# Nanobody variants against Holliday junction resolvase

Target, Holliday junction resolvase: MGGKSSQQKGKRFEREVAKQINKKFETNVRRTPLSGGLNFKGDIICIDDNSIISEFSWECKNQEKLNIWKALQQSKNDAPARTMPVVVFRKNHSLDYIALELEDFLNIIKELEDLR

Starting nanobody, numbered sequentially like the target: QVQLVESGGGLVQAGGSLRLSCAASGLDYSYYIMGWFRQAPGKEREFVAAIGFLGLTKYADSVKGRFTISRDNSKNTQYLQMNSLKPEDTAVYYCAAQDLRSSRGLDDYDYWGQGTQVTVSS

Here is the predicted structure of the unmutated complex.
């Protein structure tokens, strides 16, 4: 009964996340196409091949009762090689949050420290 | 098993350009800093340039503005574009990779190629 409405809610959130990224980074991020001859994974994708945004695999969840463990596992399973899996999530009346493995976050910080 | 193979070295006149390539294999999923080092005869190996997972770059002062490091993740390959070459750039150039999970900074690279000779004549 709520499948179509929940699907539209999820698609809207994906578009909103892509818009936020594009505004901050001036990038060309879109919802992941279902077809097009390429093996795209994740809920959103950056078309700019060398953008920092394309180094991540983005899963988006807009749910009142999110199973974060399943979302993180799905994100890892769906992530293309050489990408860092992340989950962007929200519920009604909340801020947007991001979850990722602690080791991955520490590696981001380490690269910043080593190369800045 | 990570392997790094350099190519693109050679003889070039001063003021010229060369592009070095480093093809990596065995990197299924990992956070690596990719780098270039060089060693002239009788000298210590020195840092040239590095590019990280996020695309951040760092250059030795002696090459800044003349050399550009880049990479193509789809080909698992990094490049060093060397412009305005000087005789002082003559060296064996080594590709290197540092696994961020075990690294102790830019001087502690885990994997090394066998090197490619660059000779810049006057």
């Amino acid at each position: 009964m709520g499948g179509k409405s929940s699907q539209q809610k999820g698609k809207r959130f994906e578009r909103e996340v892509a818009k936020q990224i594009n505004k901050k980074f001036e990038t060309n991020v879109r919802r992941t196409p279902l077809s097009g001859g390429l093996n795209f994974k994740g809920d959103i994708i950056c078309i700019d091949d060398n953008s920092i945004i394309s180094e991540f695999s983005w899963e988006c969840k807009n749910q009142e009762k999110l199973n974060i463990w399943k979302a993180l596992q799905q994100s890892k399973n769906d992530a293309p090689a050489r990408t860092m899996p992340v989950v962007v999530f929200r519920k009604n009346h909340s801020l947007d949050y991001i979850a990722l493995e602690l080791e991955d976050f520490l590696n981001i910080i380490k690269e910043l420290e080593d190369l800045r | 098993q990570v392997q790094l193979v350099e190519s693109g070295g050679g003889l070039v006149q001063a003021g010229g350009s060369l592009r070095l390539s480093c093809a990596a294999s065995g990197l299924d999923y990992s956070y690596y800093i990719m780098g270039w080092f060089r060693q002239a005869p009788g000298k210590e190996r020195e840092f040239v340039a590095a590019i990280g997972f996020l695309g951040l770059t760092k250059y030795a002062d002696s090459v800044k503005g003349r050399f550009t490091i880049s990479r193509d993740n789809s080909k698992n390959t990094q490049y060093l574009q060397m412009n305005s070459l000087k005789p002082e750039d003559t060296a064996v150039y080594y590709c290197a990779a540092q696994d961020l999970r075990s690294s102790r900074g830019l001087d502690d690279y885990d994997y090394w190629g066998q090197g490619t000779q660059v000779t810049v004549s006057s």

All structures and binding changes here are computed predictions, not laboratory observations.

## 1. L27F+Q98H

Binder L27 (CDR1) grazes target R82, and Q98 (CDR3) grazes target D114. The variant is predicted to bind about as well as the starting design, which remains the incumbent. F27 rests against R82 while H98 holds no stable contact, so the exchange brings no evident gain.

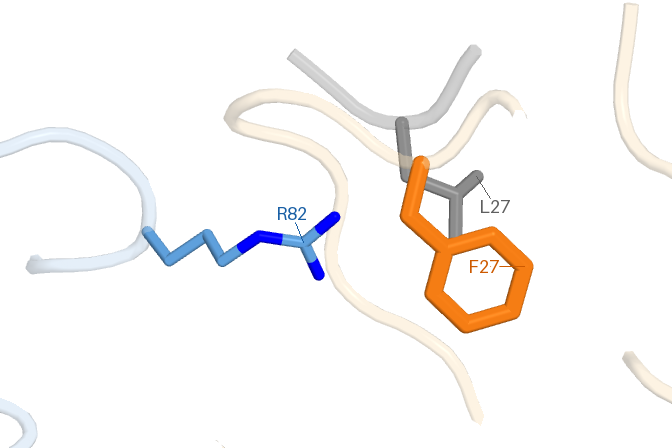
L27F beside target R82, with the old side chain gray, the new one orange and target residues blue. The close-ups each come from a single predicted structure, whose polar contacts are dashed; the text follows the consensus of the predictions, so the two can differ.

## 2. L56T

Binder L56 (CDR2) lies against target E111, L112 and L115. Predicted binding is essentially unaffected, and leucine stays. The smaller threonine keeps E111 and L115 but loses L112, suggesting that this last contact is dispensable.

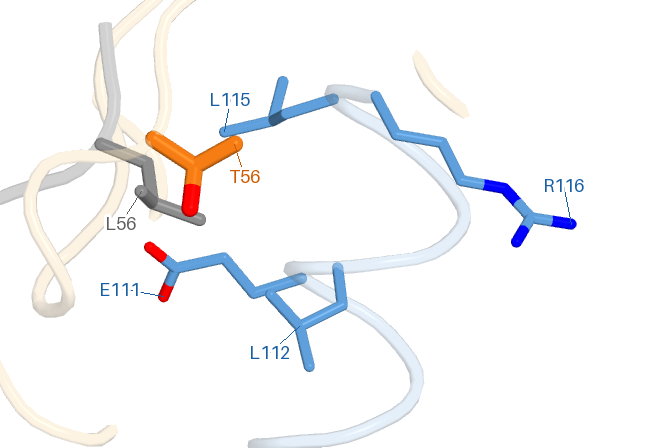
L56T with target E111, L112, L115 and R116.

## 3. G52E+S103T

Binder G52 (CDR2) brushes target E111 and L115, while S103 (CDR3) brushes K110 and D114. The predicted change is a decrease in binding, and the pair is dropped. No reliable pose emerges. Glutamate may crowd the glycine's space and repel E111, though S103T could also contribute.

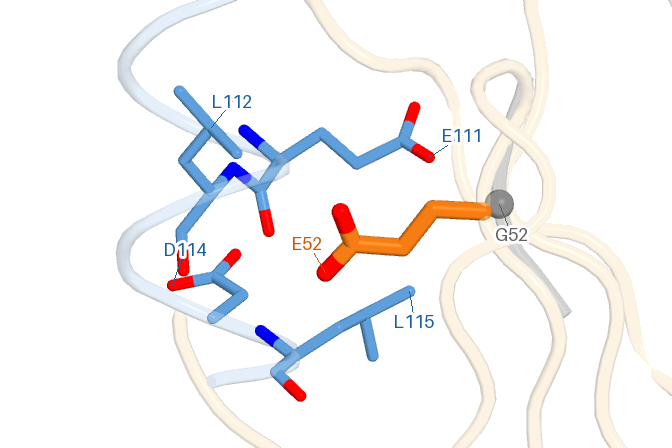
G52E overlaid on the incumbent's pose, near target E111, L112, D114 and L115.

## 4. L100K

Binder L100 (CDR3) lightly contacts target N107, K110, E111 and D114. The variant is modelled to bind much like the incumbent and is not kept. K100 only skims N107, pairing with neither acid. Elsewhere, binder D28 gains a salt bridge to R82 and F53 gains packing, while I33 and L54 lose some; these shifts may cancel.

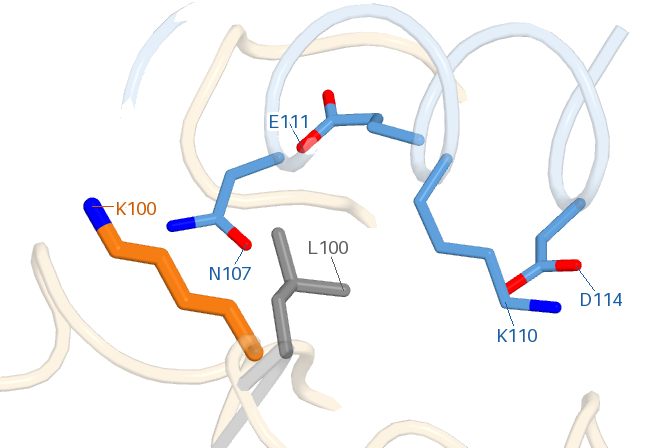
L100K with target N107, K110, E111 and D114.

## 5. L54R+L100Y

Binder L54 (CDR2) nestles among target I52, F56, I108 and E111, its backbone hydrogen-bonding to E111; L100 makes only glancing contacts. Predicted binding is diminished, so the incumbent stands. The variant cannot be placed with confidence. Arginine probably suits this largely hydrophobic patch poorly, but the tyrosine's effect is not separable.

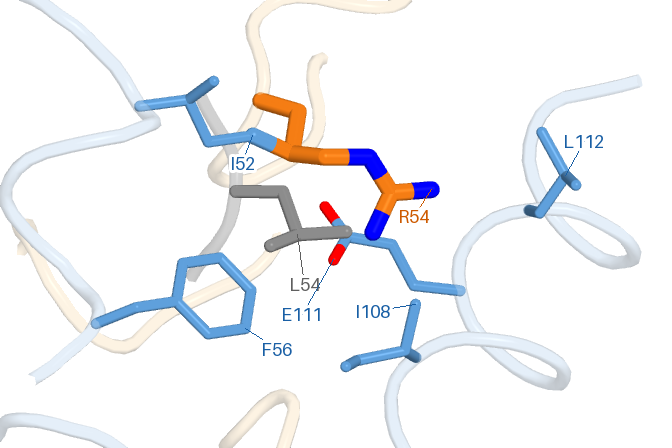
L54R among target I52, F56, I108, E111 and L112.

## 6. F53E+L100P

Binder F53 (CDR2) leans on target E55 and M84 and makes a backbone hydrogen bond to E111; L100 skims the helix bearing E111. Computed binding falls, and neither mutation is retained. The pose is uncertain. Glutamate would replace aromatic packing with a like charge beside E55, and proline might distort CDR3.

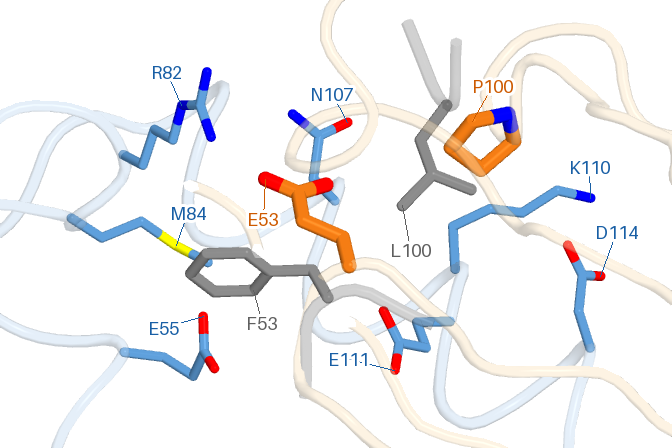
F53E+L100P with target E55, M84, N107, K110, E111 and D114.

## 7. F53E+L54K

Binder F53 covers target E55 and M84, and L54 sits against I52, F56, I108 and E111. The variant is predicted to bind more loosely and is set aside. With no dependable pose, the likely but unconfirmed cause is that charges replace two adjacent hydrophobic anchors.

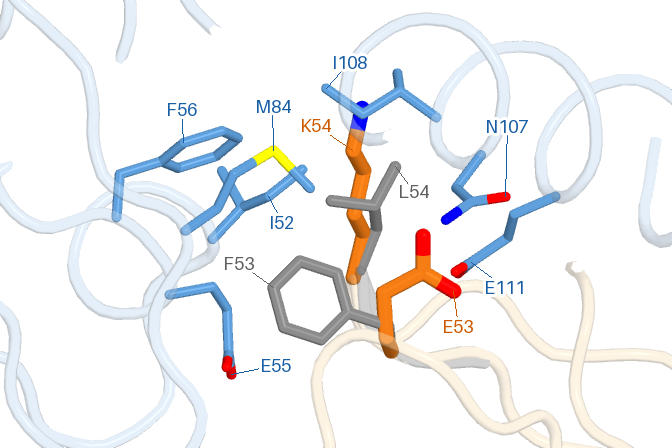
F53E+L54K overlaid on the incumbent's pose, near target I52, E55, F56, M84, I108 and E111.

## 8. L56E

Binder L56 contacts target E111, L112 and L115. Modelled binding is weakened, and leucine remains. No convincing pose is found. Since threonine is tolerated, losing leucine is probably less of a problem than placing an acid beside E111 and two target leucines.

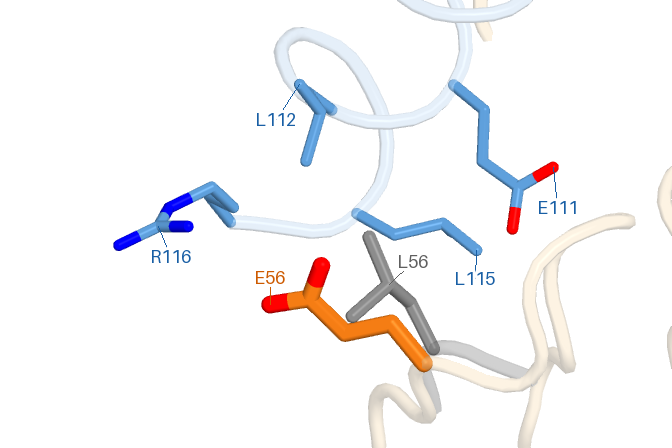
L56E overlaid on the incumbent's pose, near target E111, L112, L115 and R116.

## 9. Y31F+L106F

Binder Y31 (CDR1) rests on target M84, D104 and N107, and L106 (CDR3) grazes D114 and L115. The prediction shows no clear change in binding, so the incumbent holds. F31 keeps no lasting contact and F106 only brushes D114, hinting that the tyrosine's packing is not essential.

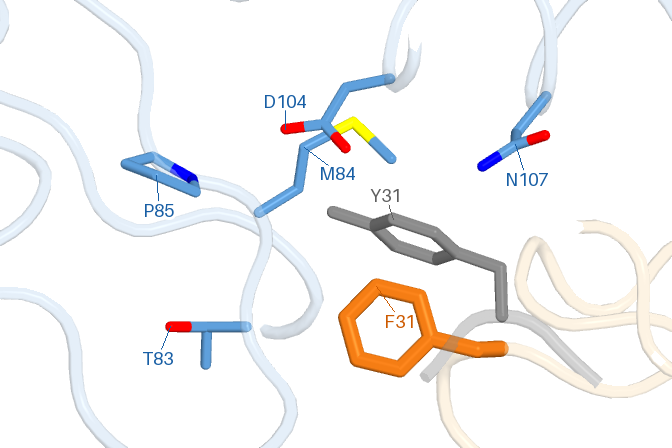
Y31F with target T83, M84, P85, D104 and N107.

## 10. L54S+L56S

Together, binder L54 and L56 cover target I52, F56, I108, E111, L112 and L115. The variant is expected to bind less tightly and is discarded. Its placement is unresolved, but two small polar serines would probably leave much of this hydrophobic surface unfilled.

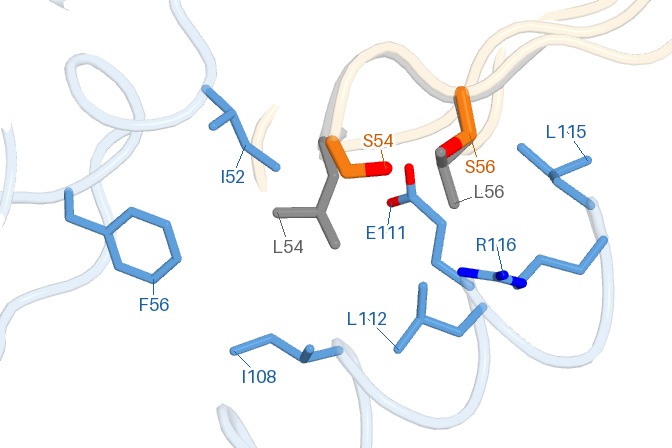
L54S+L56S overlaid on the incumbent's pose, near target I52, F56, I108, E111, L112 and L115.

## 11. S30R+L54I

Binder S30 (CDR1) has no stable target contact, while L54 occupies the patch of target I52, F56, I108 and E111. Predicted binding is enhanced, and the variant becomes the incumbent. R30 lies along R82 and T83, hydrogen-bonding to the T83 backbone. I54 loses F56 but keeps its other contacts, and binder G55 adds a backbone hydrogen bond to E111. Arginine's reach and isoleucine's preserved hydrophobicity may both help; neither is tested alone.

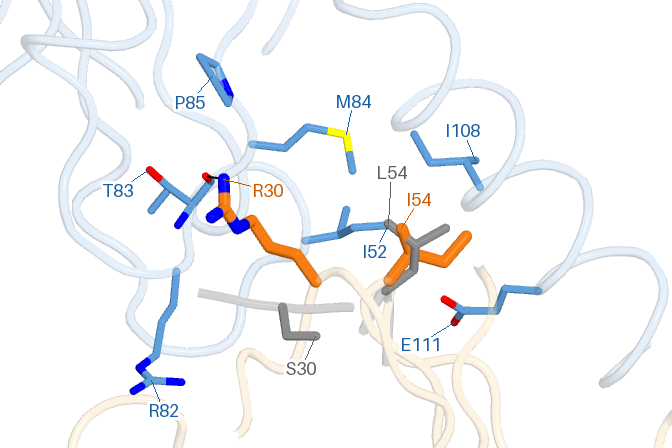
S30R+L54I with target I52, R82, T83, M84, I108 and E111.

## 12. Y29K+L56F

In this incumbent, binder Y29 (CDR1) has no persistent contact; L56 touches target E111, L112 and L115, with a backbone hydrogen bond to E111. Computed binding decreases, and the pair is dropped. K29 forms a salt bridge with E55, while F56 on the binder keeps the hydrogen bond but stops packing against E111. The ring may fit poorly, though the contacts do not settle the cause.

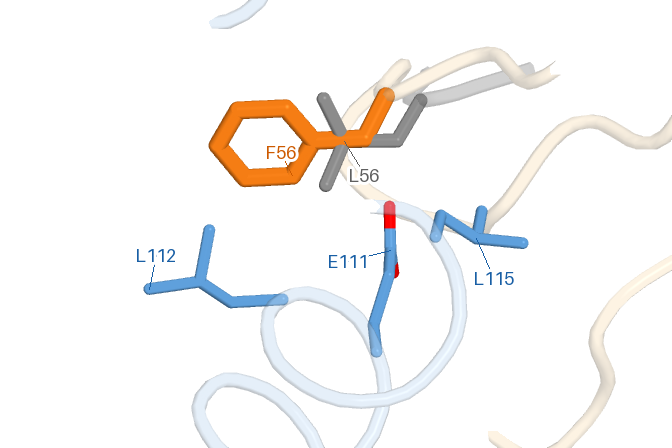
L56F with target E111, L112 and L115.

## 13. L56T+R104S

Binder L56 again starts against target E111, L112 and L115, and R104 (CDR3) holds no steady contact. The variant is predicted to bind more tightly and takes over as incumbent. T56 gives up L112 but adds a second hydrogen bond to E111, plausibly suiting this half-polar spot. S104 grazes K110, and binder Q98 hydrogen-bonds to D114. L56T alone was neutral earlier, so the gain may depend on R104S or on S30R+L54I.

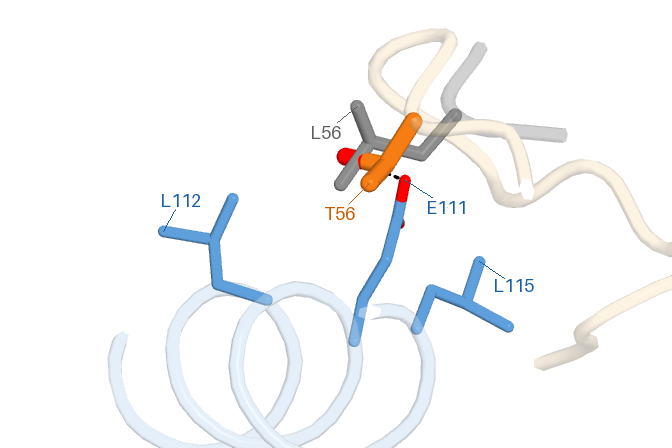
L56T with target E111, L112 and L115.

## 14. Y29P+Y109F

Neither binder Y29 nor Y109 (CDR3) contacts the target consistently. Modelled binding is strengthened, and both mutations are carried forward. P29 settles against R82, while F109 stays unengaged. Binder S74 and N76 now engage R82 in place of L27 and D28, L106 meets L115, and binder R71 loses its salt bridge to E55. Proline may stiffen CDR1 favorably, but its effect is not isolated.

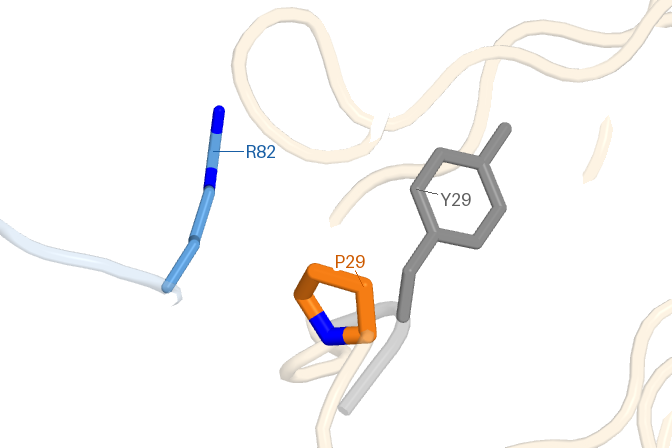
Y29P beside target R82.

## 15. G52R+L106N

Binder G52 sits just within reach of target E111 and L115, and L106 now packs against D114 and L115. Predicted binding drops sharply, and the incumbent stays. No trustworthy pose results. Both charges have now fared badly at position 52, suggesting a lack of room, although each came with another mutation and asparagine may forfeit hydrophobic packing here.

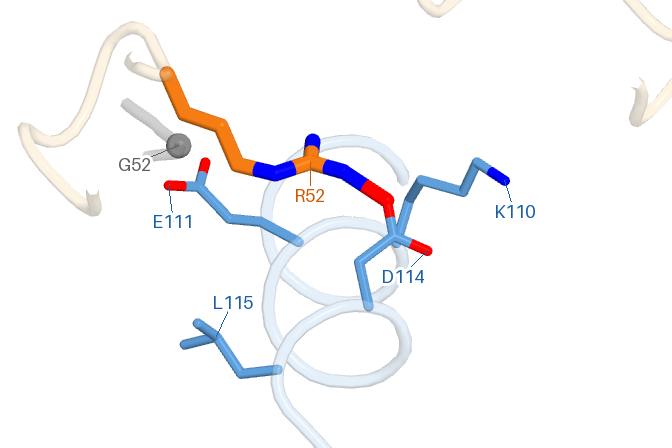
G52R with target K110, E111, D114 and L115.

## 16. F53R

Binder F53 rests on target E55 and M84, with its backbone bonded to E111. The variant is predicted to bind far more loosely and is not kept. R53 gains a salt bridge to E55 and a hydrogen bond to the R82 backbone, but loses M84. Binder R30 also releases T83, and I54 loses a contact it had regained with target F56. The new polar bonds apparently cannot replace the ring's packing, consistent with both F53E variants.

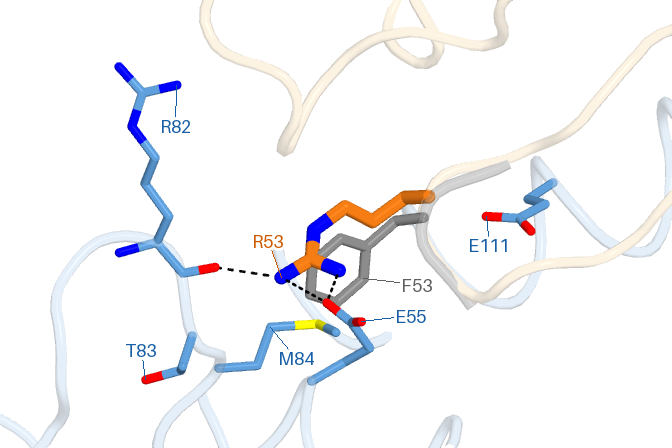
F53R with target E55, R82, T83, M84 and E111.

## 17. D28E

Binder D28 (CDR1) only brushes target R82. Predicted binding is improved, making this the incumbent. E28 merely skims R82 and T83, but binder R30 shifts its packing from those residues to M84 and D104, forming a salt bridge with D104. The benefit is therefore probably indirect.

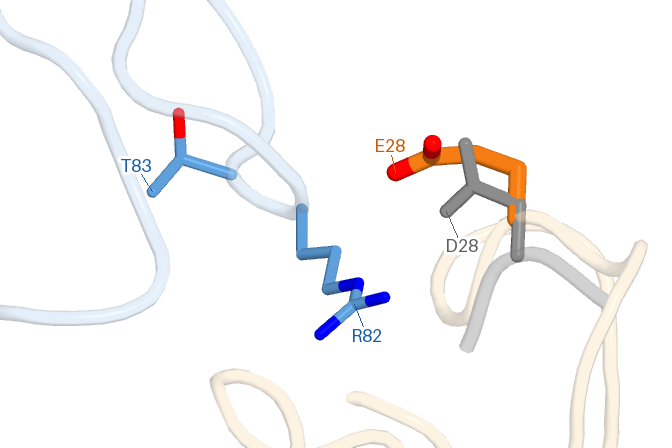
D28E beside target R82 and T83.

## The best design

The best design carries D28E+Y29P+S30R+L54I+L56T+R104S+Y109F. It is predicted to bind far better than the start, with a confidently modelled interface.

Final sequence: QVQLVESGGGLVQAGGSLRLSCAASGLEPRYYIMGWFRQAPGKEREFVAAIGFIGTTKYADSVKGRFTISRDNSKNTQYLQMNSLKPEDTAVYYCAAQDLRSSSGLDDFDYWGQGTQVTVSS

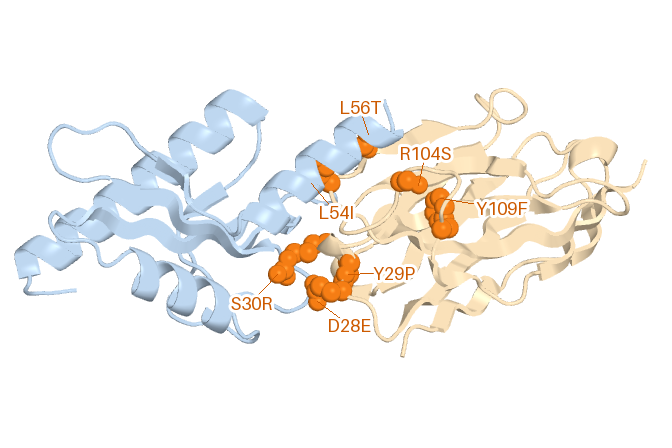
The final complex, with the target pale blue, the binder pale orange and side chains that differ from the start as orange spheres.

## What this target wants

The predictions favor a mostly hydrophobic CDR2 anchored on target E111, which hydrogen-bonds to the backbone of binder residues 53 to 56. Position 53 is best served by its aromatic ring over target E55, T83 and M84. Position 54 suits a branched hydrophobic side chain against target I52, F56, I108 and L112. Position 56 accepts leucine or threonine, the latter offering another bond to E111.

In CDR1, the predictions favor R30 reaching target D104 and the T83 backbone, alongside E28 and with P29 against target R82. Binder S74 and N76 also hold R82, and N73 bonds to E55. Binder I33, K58 and L106 cover target L115, while L100 and R101 lie along the helix from E103 to E111.

The modelled losses argue against charged residues at 53 and 54, an acid at 56, serines at both 54 and 56, and probably bulky replacements for G52. Several of these lessons rest on paired mutations. A new salt bridge alone is no guide to predicted affinity, especially when it costs hydrophobic packing.